# A helical minibinder against an archaeal response regulator

The target was a response regulator from Archaea, or possibly one domain of it, and the binder was a 91-residue miniprotein.

Target sequence: MKKIVMVVDDDGEVRKTLVDVLSSFFEVIEASSGEAAVKLFCKHTPHVILMDIAMPGMSGIEATRKIKEKHPRAKVIGLSAYHDTRGQEMLKAGAREVLPKPASLAVLLERIRWHLEHNNNNKRD

Starting design: MEEDKEDKEEKEKAKEFYRFAFKLLLAKEMIEYLLKTGELPEEVRKEVEDASKYAKDIAKKYITNPGDPSALDELRELFRKILKIFQRHLP

Predicted structure:
Amino acid sequence: MKKIVMVVDDDGEVRKTLVDVLSSFFEVIEASSGEAAVKLFCKHTPHVILMDIAMPGMSGIEATRKIKEKHPRAKVIGLSAYHDTRGQEMLKAGAREVLPKPASLAVLLERIRWHLEHNNNNKRD
Amino acid sequence: MEEDKEDKEEKEKAKEFYRFAFKLLLAKEMIEYLLKTGELPEEVRKEVEDASKYAKDIAKKYITNPGDPSALDELRELFRKILKIFQRHLP
């Protein structure tokens, strides 16, 4: 039984690159916006979400907040291009952690698998 | 000069750099994984070693002329090739 990972990024090239590589390990669904991510989460309930922070319209921060409001156990990993103050806001919105963009494949797999294996239902934000 | 216009241009260039850097990083990591497995046929290992050298040439081309569309196109081709080998040789 394959776990479902959702990749959220408004940049089609970056998103496709992630989807292509991660599809070797997981069932992958993709969203090109924060709005789409919120809708797709409700429909598919992915096990882990890679959420780009900086997106036009609904940011990854707002998308995370909306998802966590309805699904407090959702497992969101933020992706930060600059790894700075916006990472802190992402954590406050309910993300489990924030990884730098670009993140290595080894780091992505390690952190995705860790969150898949650690069903920590005690986190609340 | 309006800050909004220059901000947009810098953001677009940062996006292009990020697209290149991310794809290159993932290609390099897939290459390193394949070379460490020790289970590749010699011909496939040679192909992966050649790809590793080509990745370095692509990176140098990009650094020399950032935004060169040929460097990104070459990287896309390299990435696609390495991804096929990677998927074929996963346990």

The starting design met the target with helices 1 and 3. On helix 1, Y18, F22, L25 and L26 covered a largely nonpolar surface that included target V14, L18, P102 and L105. Binder R19 formed a salt bridge with target D11, binder K23 formed one with target E13, and binder E29 hydrogen-bonded to the backbone of target L105 and A106. From helix 3, R76 also paired with target E13, while F79, L83 and F86 lay along target T17, D20, V21 and F25.

All structures and effects on binding described here were computed, not measured.

## Step 1: E2P

Introducing E2P into the binder kept its predicted affinity about the same. Neither side chain made lasting contact with the target, and proline is usually tolerated at the very start of a helix. The edit was not kept.

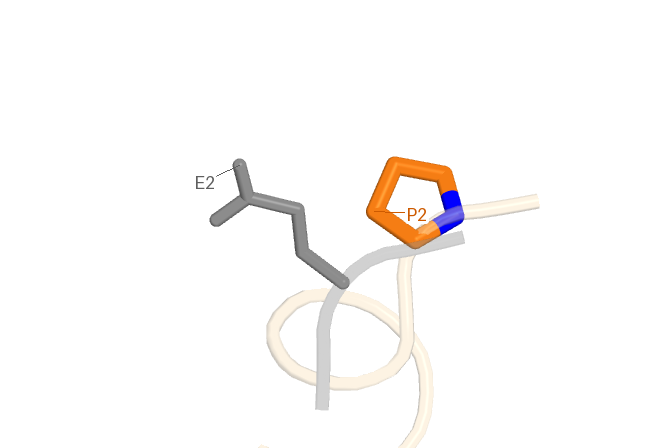
E2P, with the old binder laid onto the new pose, the old side chain in gray and the new in orange; target residues, blue in the close-ups, are too distant to appear here. In every panel, a dashed line is a polar contact in that particular model; only those that persist from model to model count as bonds in the text.

## Step 2: L83I

Against the best design so far, the L83I variant lost on predicted affinity. Isoleucine still touched target D20 and V21, but binder Q87 lost its hydrogen bond to target S24. Branching close to the backbone may have suited this part of helix 3 less well than leucine's shape. Leucine stayed.

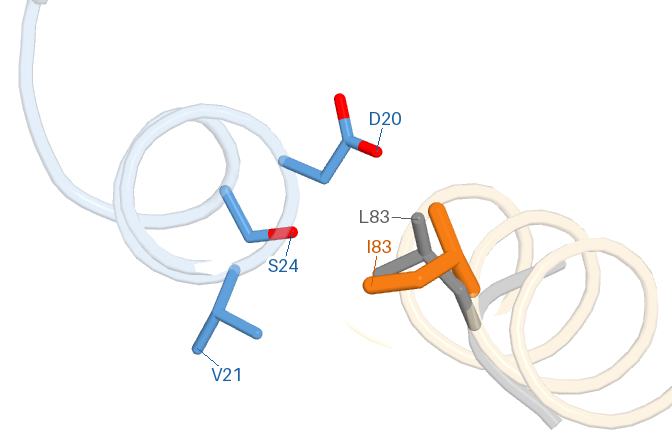
L83I beside target D20, V21 and S24.

## Step 3: L83H

With L83H, modelled binding weakened sharply. Leucine had rested against target D20 and V21, whereas the histidine variant could not be placed reliably. A rigid, polar ring was probably a poor partner for the valine, and the edit was dropped.

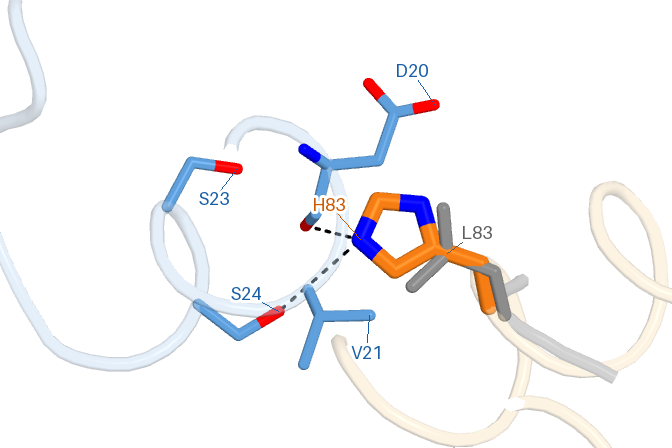
L83H with target D20, V21, S23 and S24.

## Step 4: L25V

The L25V variant was set against the best design so far, and its computed binding was indistinguishable. The shorter valine kept target P102 but no longer reached S104. Nearby, binder F22 and L26 gained contacts, while binder K23, L26 and E29 lost some. These changes may have offset one another, and the edit was not adopted.

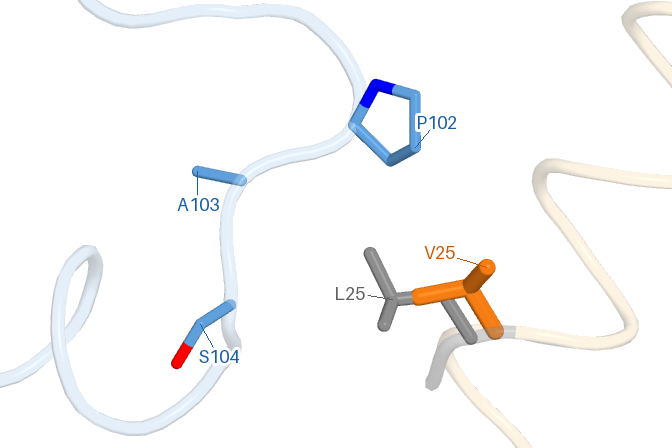
L25V next to target P102, A103 and S104.

## Step 5: K15P

Introducing K15P greatly lowered the predicted affinity. Binder K15 had no persistent target contact, yet the variant had no dependable pose. Proline cannot donate a backbone hydrogen bond, so it probably distorted helix 1 just ahead of Y18 and R19. The edit was discarded.

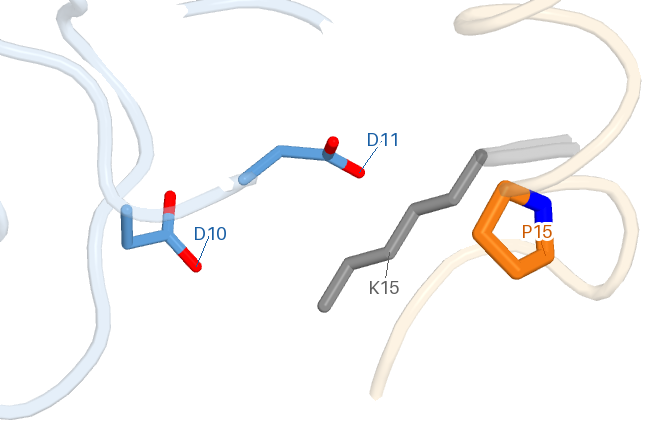
K15P near target D10 and D11.

## Step 6: F22Y

Against the best design so far, the F22Y variant won on predicted affinity. Tyrosine retained the ring's contacts with target V14, L18 and P102 and added K101. Binder Y18 exchanged target V14 for A81 and a hydrogen bond to the backbone of Y82, and binder R19 gained a salt bridge to target E13, although binder Q87 lost its bond to target S24.

The new hydroxyl had no evident hydrogen-bond partner on the target, so the benefit may have come from a resettling of its neighbors. F22Y was carried forward.

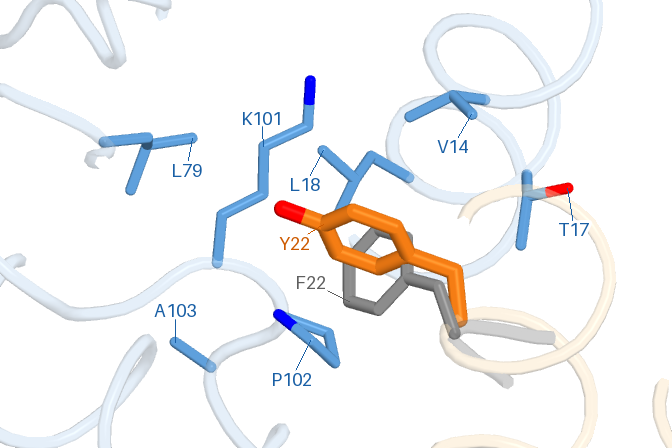
F22Y among target V14, L18, K101 and P102.

## Step 7: A14R+L25I

With A14R+L25I, modelled binding improved. Where alanine had made no lasting contact, binder R14 lay against target H83 and hydrogen-bonded to it. Binder I25 held target P102 and S104 but gave up a contact that leucine had by then made with A103, and binder K23 fitted less closely against target T17. Neither edit could be credited alone, and both were carried forward.

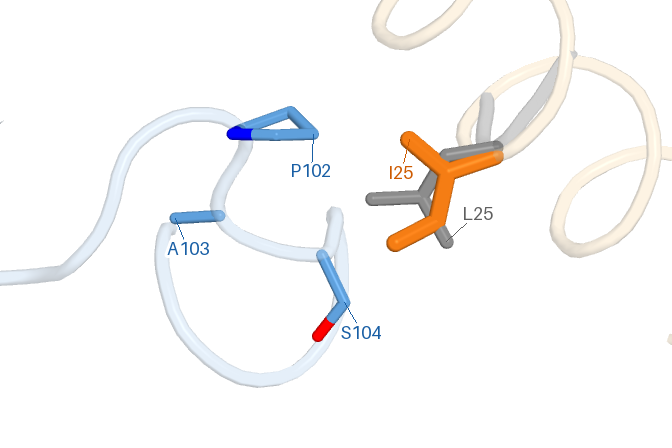
L25I with target P102, A103 and S104.

## Step 8: E29P

The E29P variant was compared with the best design so far, and its computed binding was far inferior. Binder E29 had touched target S104 and L105 and hydrogen-bonded to the backbone of L105 and A106, an arrangement well suited to a carboxylate at the start of a target helix. Proline could not make those bonds and may also have bent the binder's helix. No reliable pose emerged, and glutamate stayed.

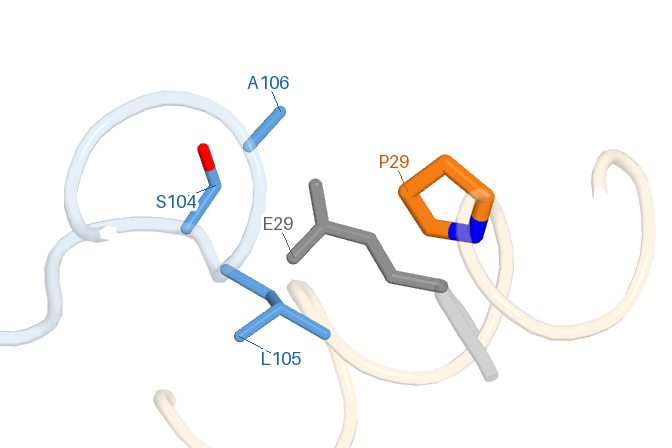
E29P, laid onto the earlier design's pose, by target S104, L105 and A106.

## Step 9: R76K+Q87R

Introducing R76K+Q87R lowered the predicted affinity by a wide margin. Binder K76 failed to keep arginine's salt bridge to target E13, while binder R87 replaced a hydrogen bond to the backbone of target D20 with a salt bridge to that residue. Binder R19 also lost E13, and binder Y18 shifted from target A81 and Y82 toward V14 and K101. The new salt bridge apparently did not compensate, though the edits' effects could not be separated. Neither was kept.

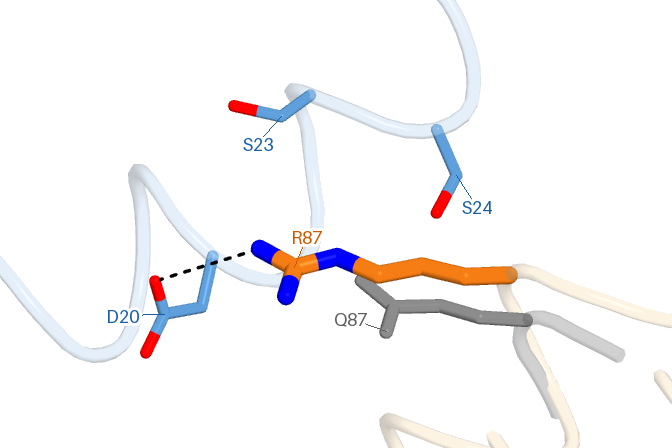
Q87R beside target D20, S23 and S24.

## Step 10: R14Y

Against the best design so far, the R14Y variant tied on predicted affinity. Like arginine, tyrosine leaned on target H83 and hydrogen-bonded to it, suggesting that a positive charge was not needed here. Arginine was retained.

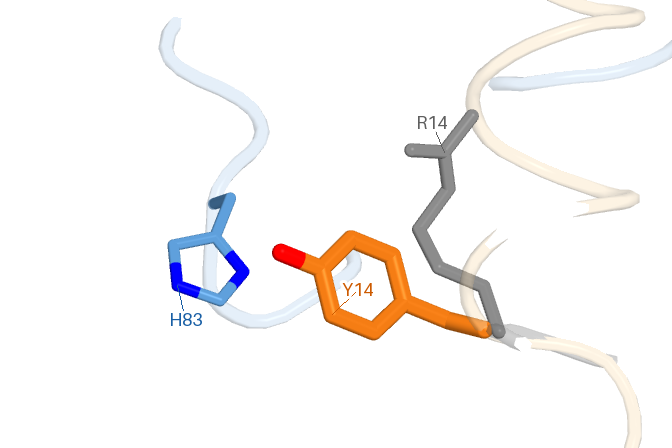
R14Y next to target H83.

## Step 11: E29L+L83M

With E29L+L83M, modelled binding weakened severely, and the binder's position became uncertain. Leucine could not replace glutamate's hydrogen bonds to the backbone of target L105 and A106, and methionine changed the shape presented to target D20 and V21. Either edit or both could have been responsible, and the pair was dropped.

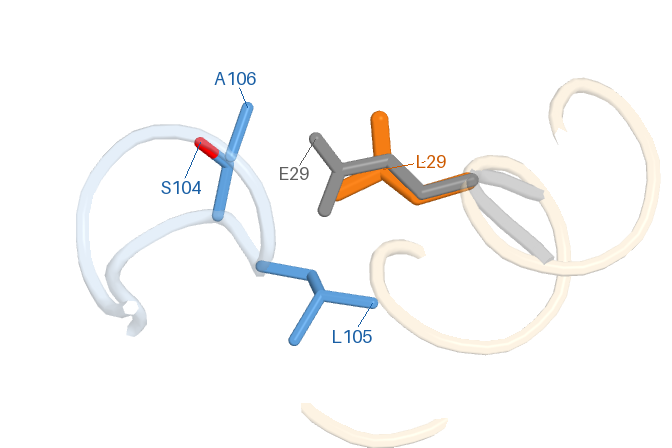
E29L, laid onto the earlier design's pose, near target S104, L105 and A106.

## Step 12: R14H

Set against the best design so far, the R14H variant was indistinguishable in computed binding. The shorter histidine lost touch with target H83 at no evident cost. That contact therefore seemed to contribute little, which also fitted the tie with tyrosine. Arginine again stayed.

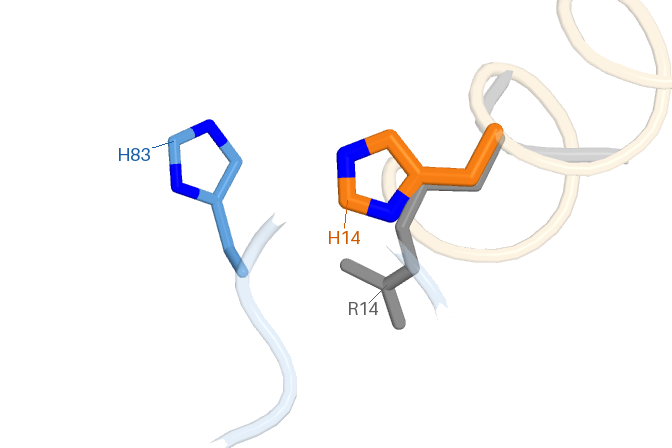
R14H with target H83.

## Step 13: R19K

Introducing R19K sharply lowered the predicted affinity. Binder R19 had bridged target D11 and E13, but lysine held only D11. Binder Y18 also lost target A81 and Y82, and binder A21 lost target P102. Charge alone was apparently insufficient, probably because arginine's broad guanidinium group can span neighboring carboxylates more readily than lysine's amine. The edit was not kept.

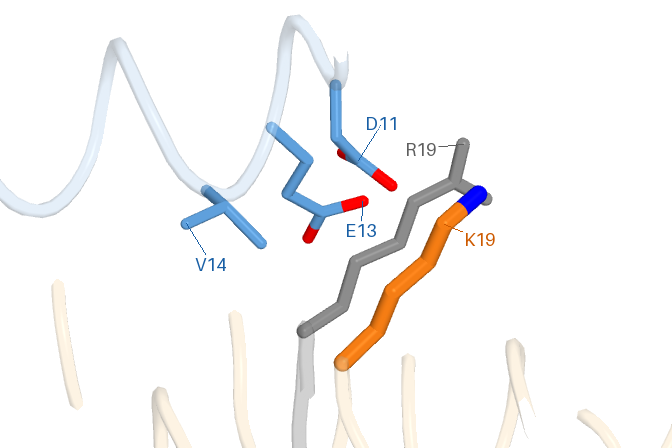
R19K facing target D11, E13 and V14.

## Step 14: R76E

Against the best design so far, the R76E variant lost heavily on predicted affinity. The charge reversal removed the salt bridge to target E13 and may have added repulsion. Binder Y22, K23 and L26 moved against target T17, while binder Y18 and A21 left target P102 and Y18 lost its bond to target Y82. Since lysine had also failed to hold E13, arginine's reach probably mattered along with its charge. R76 stayed.

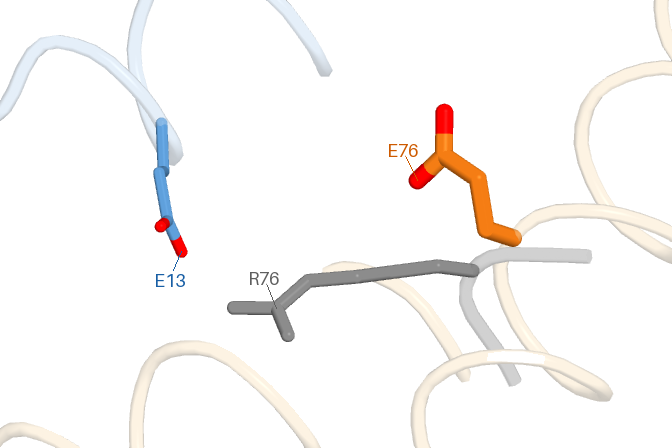
R76E near target E13.

## Step 15: E29M+L83K

With E29M+L83K, modelled binding fell steeply, and no trustworthy pose was found. Methionine lacked the carboxylate that had bonded to the backbone of target L105 and A106. Lysine brought a charge beside nonpolar target V21, albeit near acidic D20. The loss could not be assigned to either edit alone, and both were discarded.

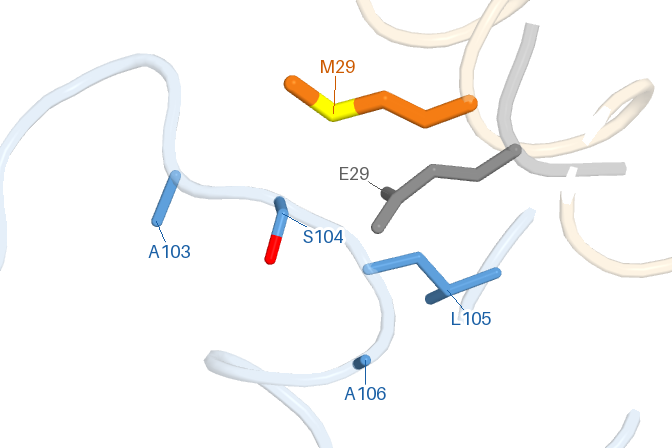
E29M alongside target A103, S104, L105 and A106.

## Step 16: R19L+F86D

The R19L+F86D variant was set against the best design so far, and its computed binding was much poorer. Leucine could not form arginine's salt bridges with target D11 and E13, and aspartate replaced a ring that had rested on target F25. With both a charged and an aromatic contact removed, the binder could not be placed with any certainty. Their shares of the loss were unknown, and neither edit was kept.

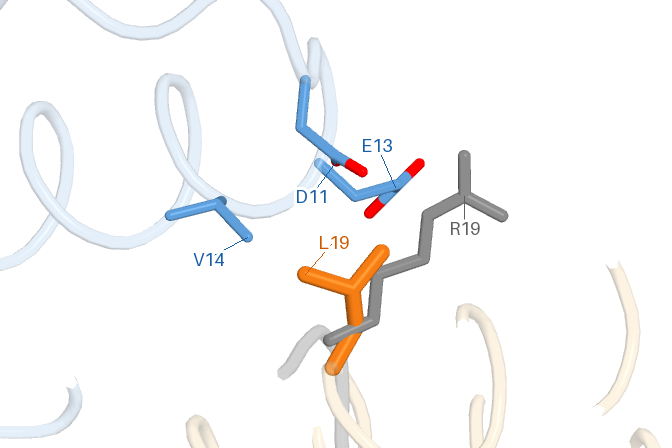
R19L by target D11, E13 and V14.

## Step 17: L26F

Introducing L26F raised the predicted affinity. Binder L26 had touched target V21 and L105. Phenylalanine kept those and extended to T17, L18, S104 and L108, while binder Y22 let go of target K101. The larger ring probably filled a mostly hydrophobic hollow between the target's helices that leucine had only partly occupied. L26F was carried forward.

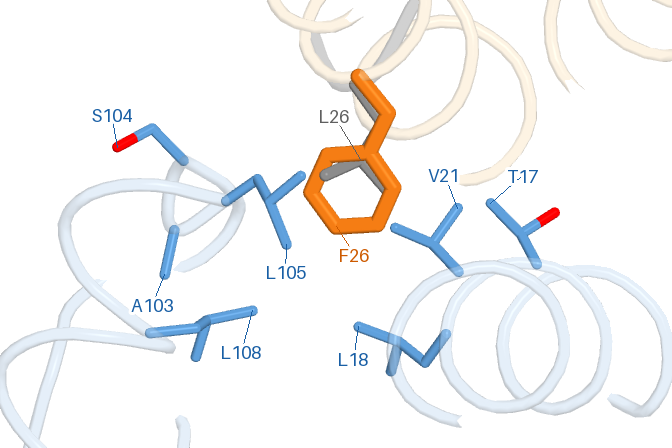
L26F among target T17, L18, V21, S104, L105 and L108.

## The final design

The best design overall carried A14R+F22Y+L25I+L26F. It was predicted to bind far better than the starting design, and its interface was modelled with confidence.

Final sequence: MEEDKEDKEEKEKRKEFYRFAYKLIFAKEMIEYLLKTGELPEEVRKEVEDASKYAKDIAKKYITNPGDPSALDELRELFRKILKIFQRHLP

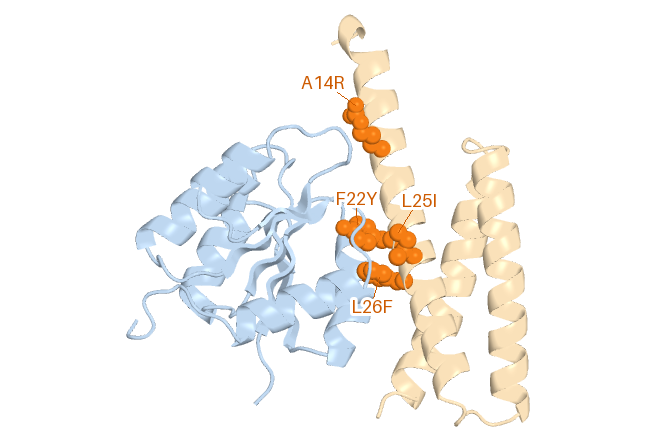
The whole final complex, with the target in pale blue, the binder in pale orange and the side chains that differ from the start as orange spheres.

## What this target wants from a binder

The predictions favored large aromatic side chains at the center of helix 1: tyrosine at binder position 22 over target V14, L18 and P102, and phenylalanine at 26 reaching toward target L105 and L108. Beside them, binder Y18 met target A81, Y82, K101 and P102. On helix 3, leucine was preferred at 83, flanked by F79 and F86 against target V21 and F25.

Around this core, the predictions favored arginines at binder positions 19 and 76, facing the acidic patch of target D11 and E13 together with binder K23. They also favored keeping glutamate at 29 against the backbone of target L105 and A106, although it was only ever replaced by proline or alongside another edit.

Binder positions 2 and 14 were permissive, and 25 accepted several aliphatic side chains. The changes to avoid, on these predictions, were proline well inside helix 1, lysine at 19, an acid at 76, and isoleucine or histidine at 83.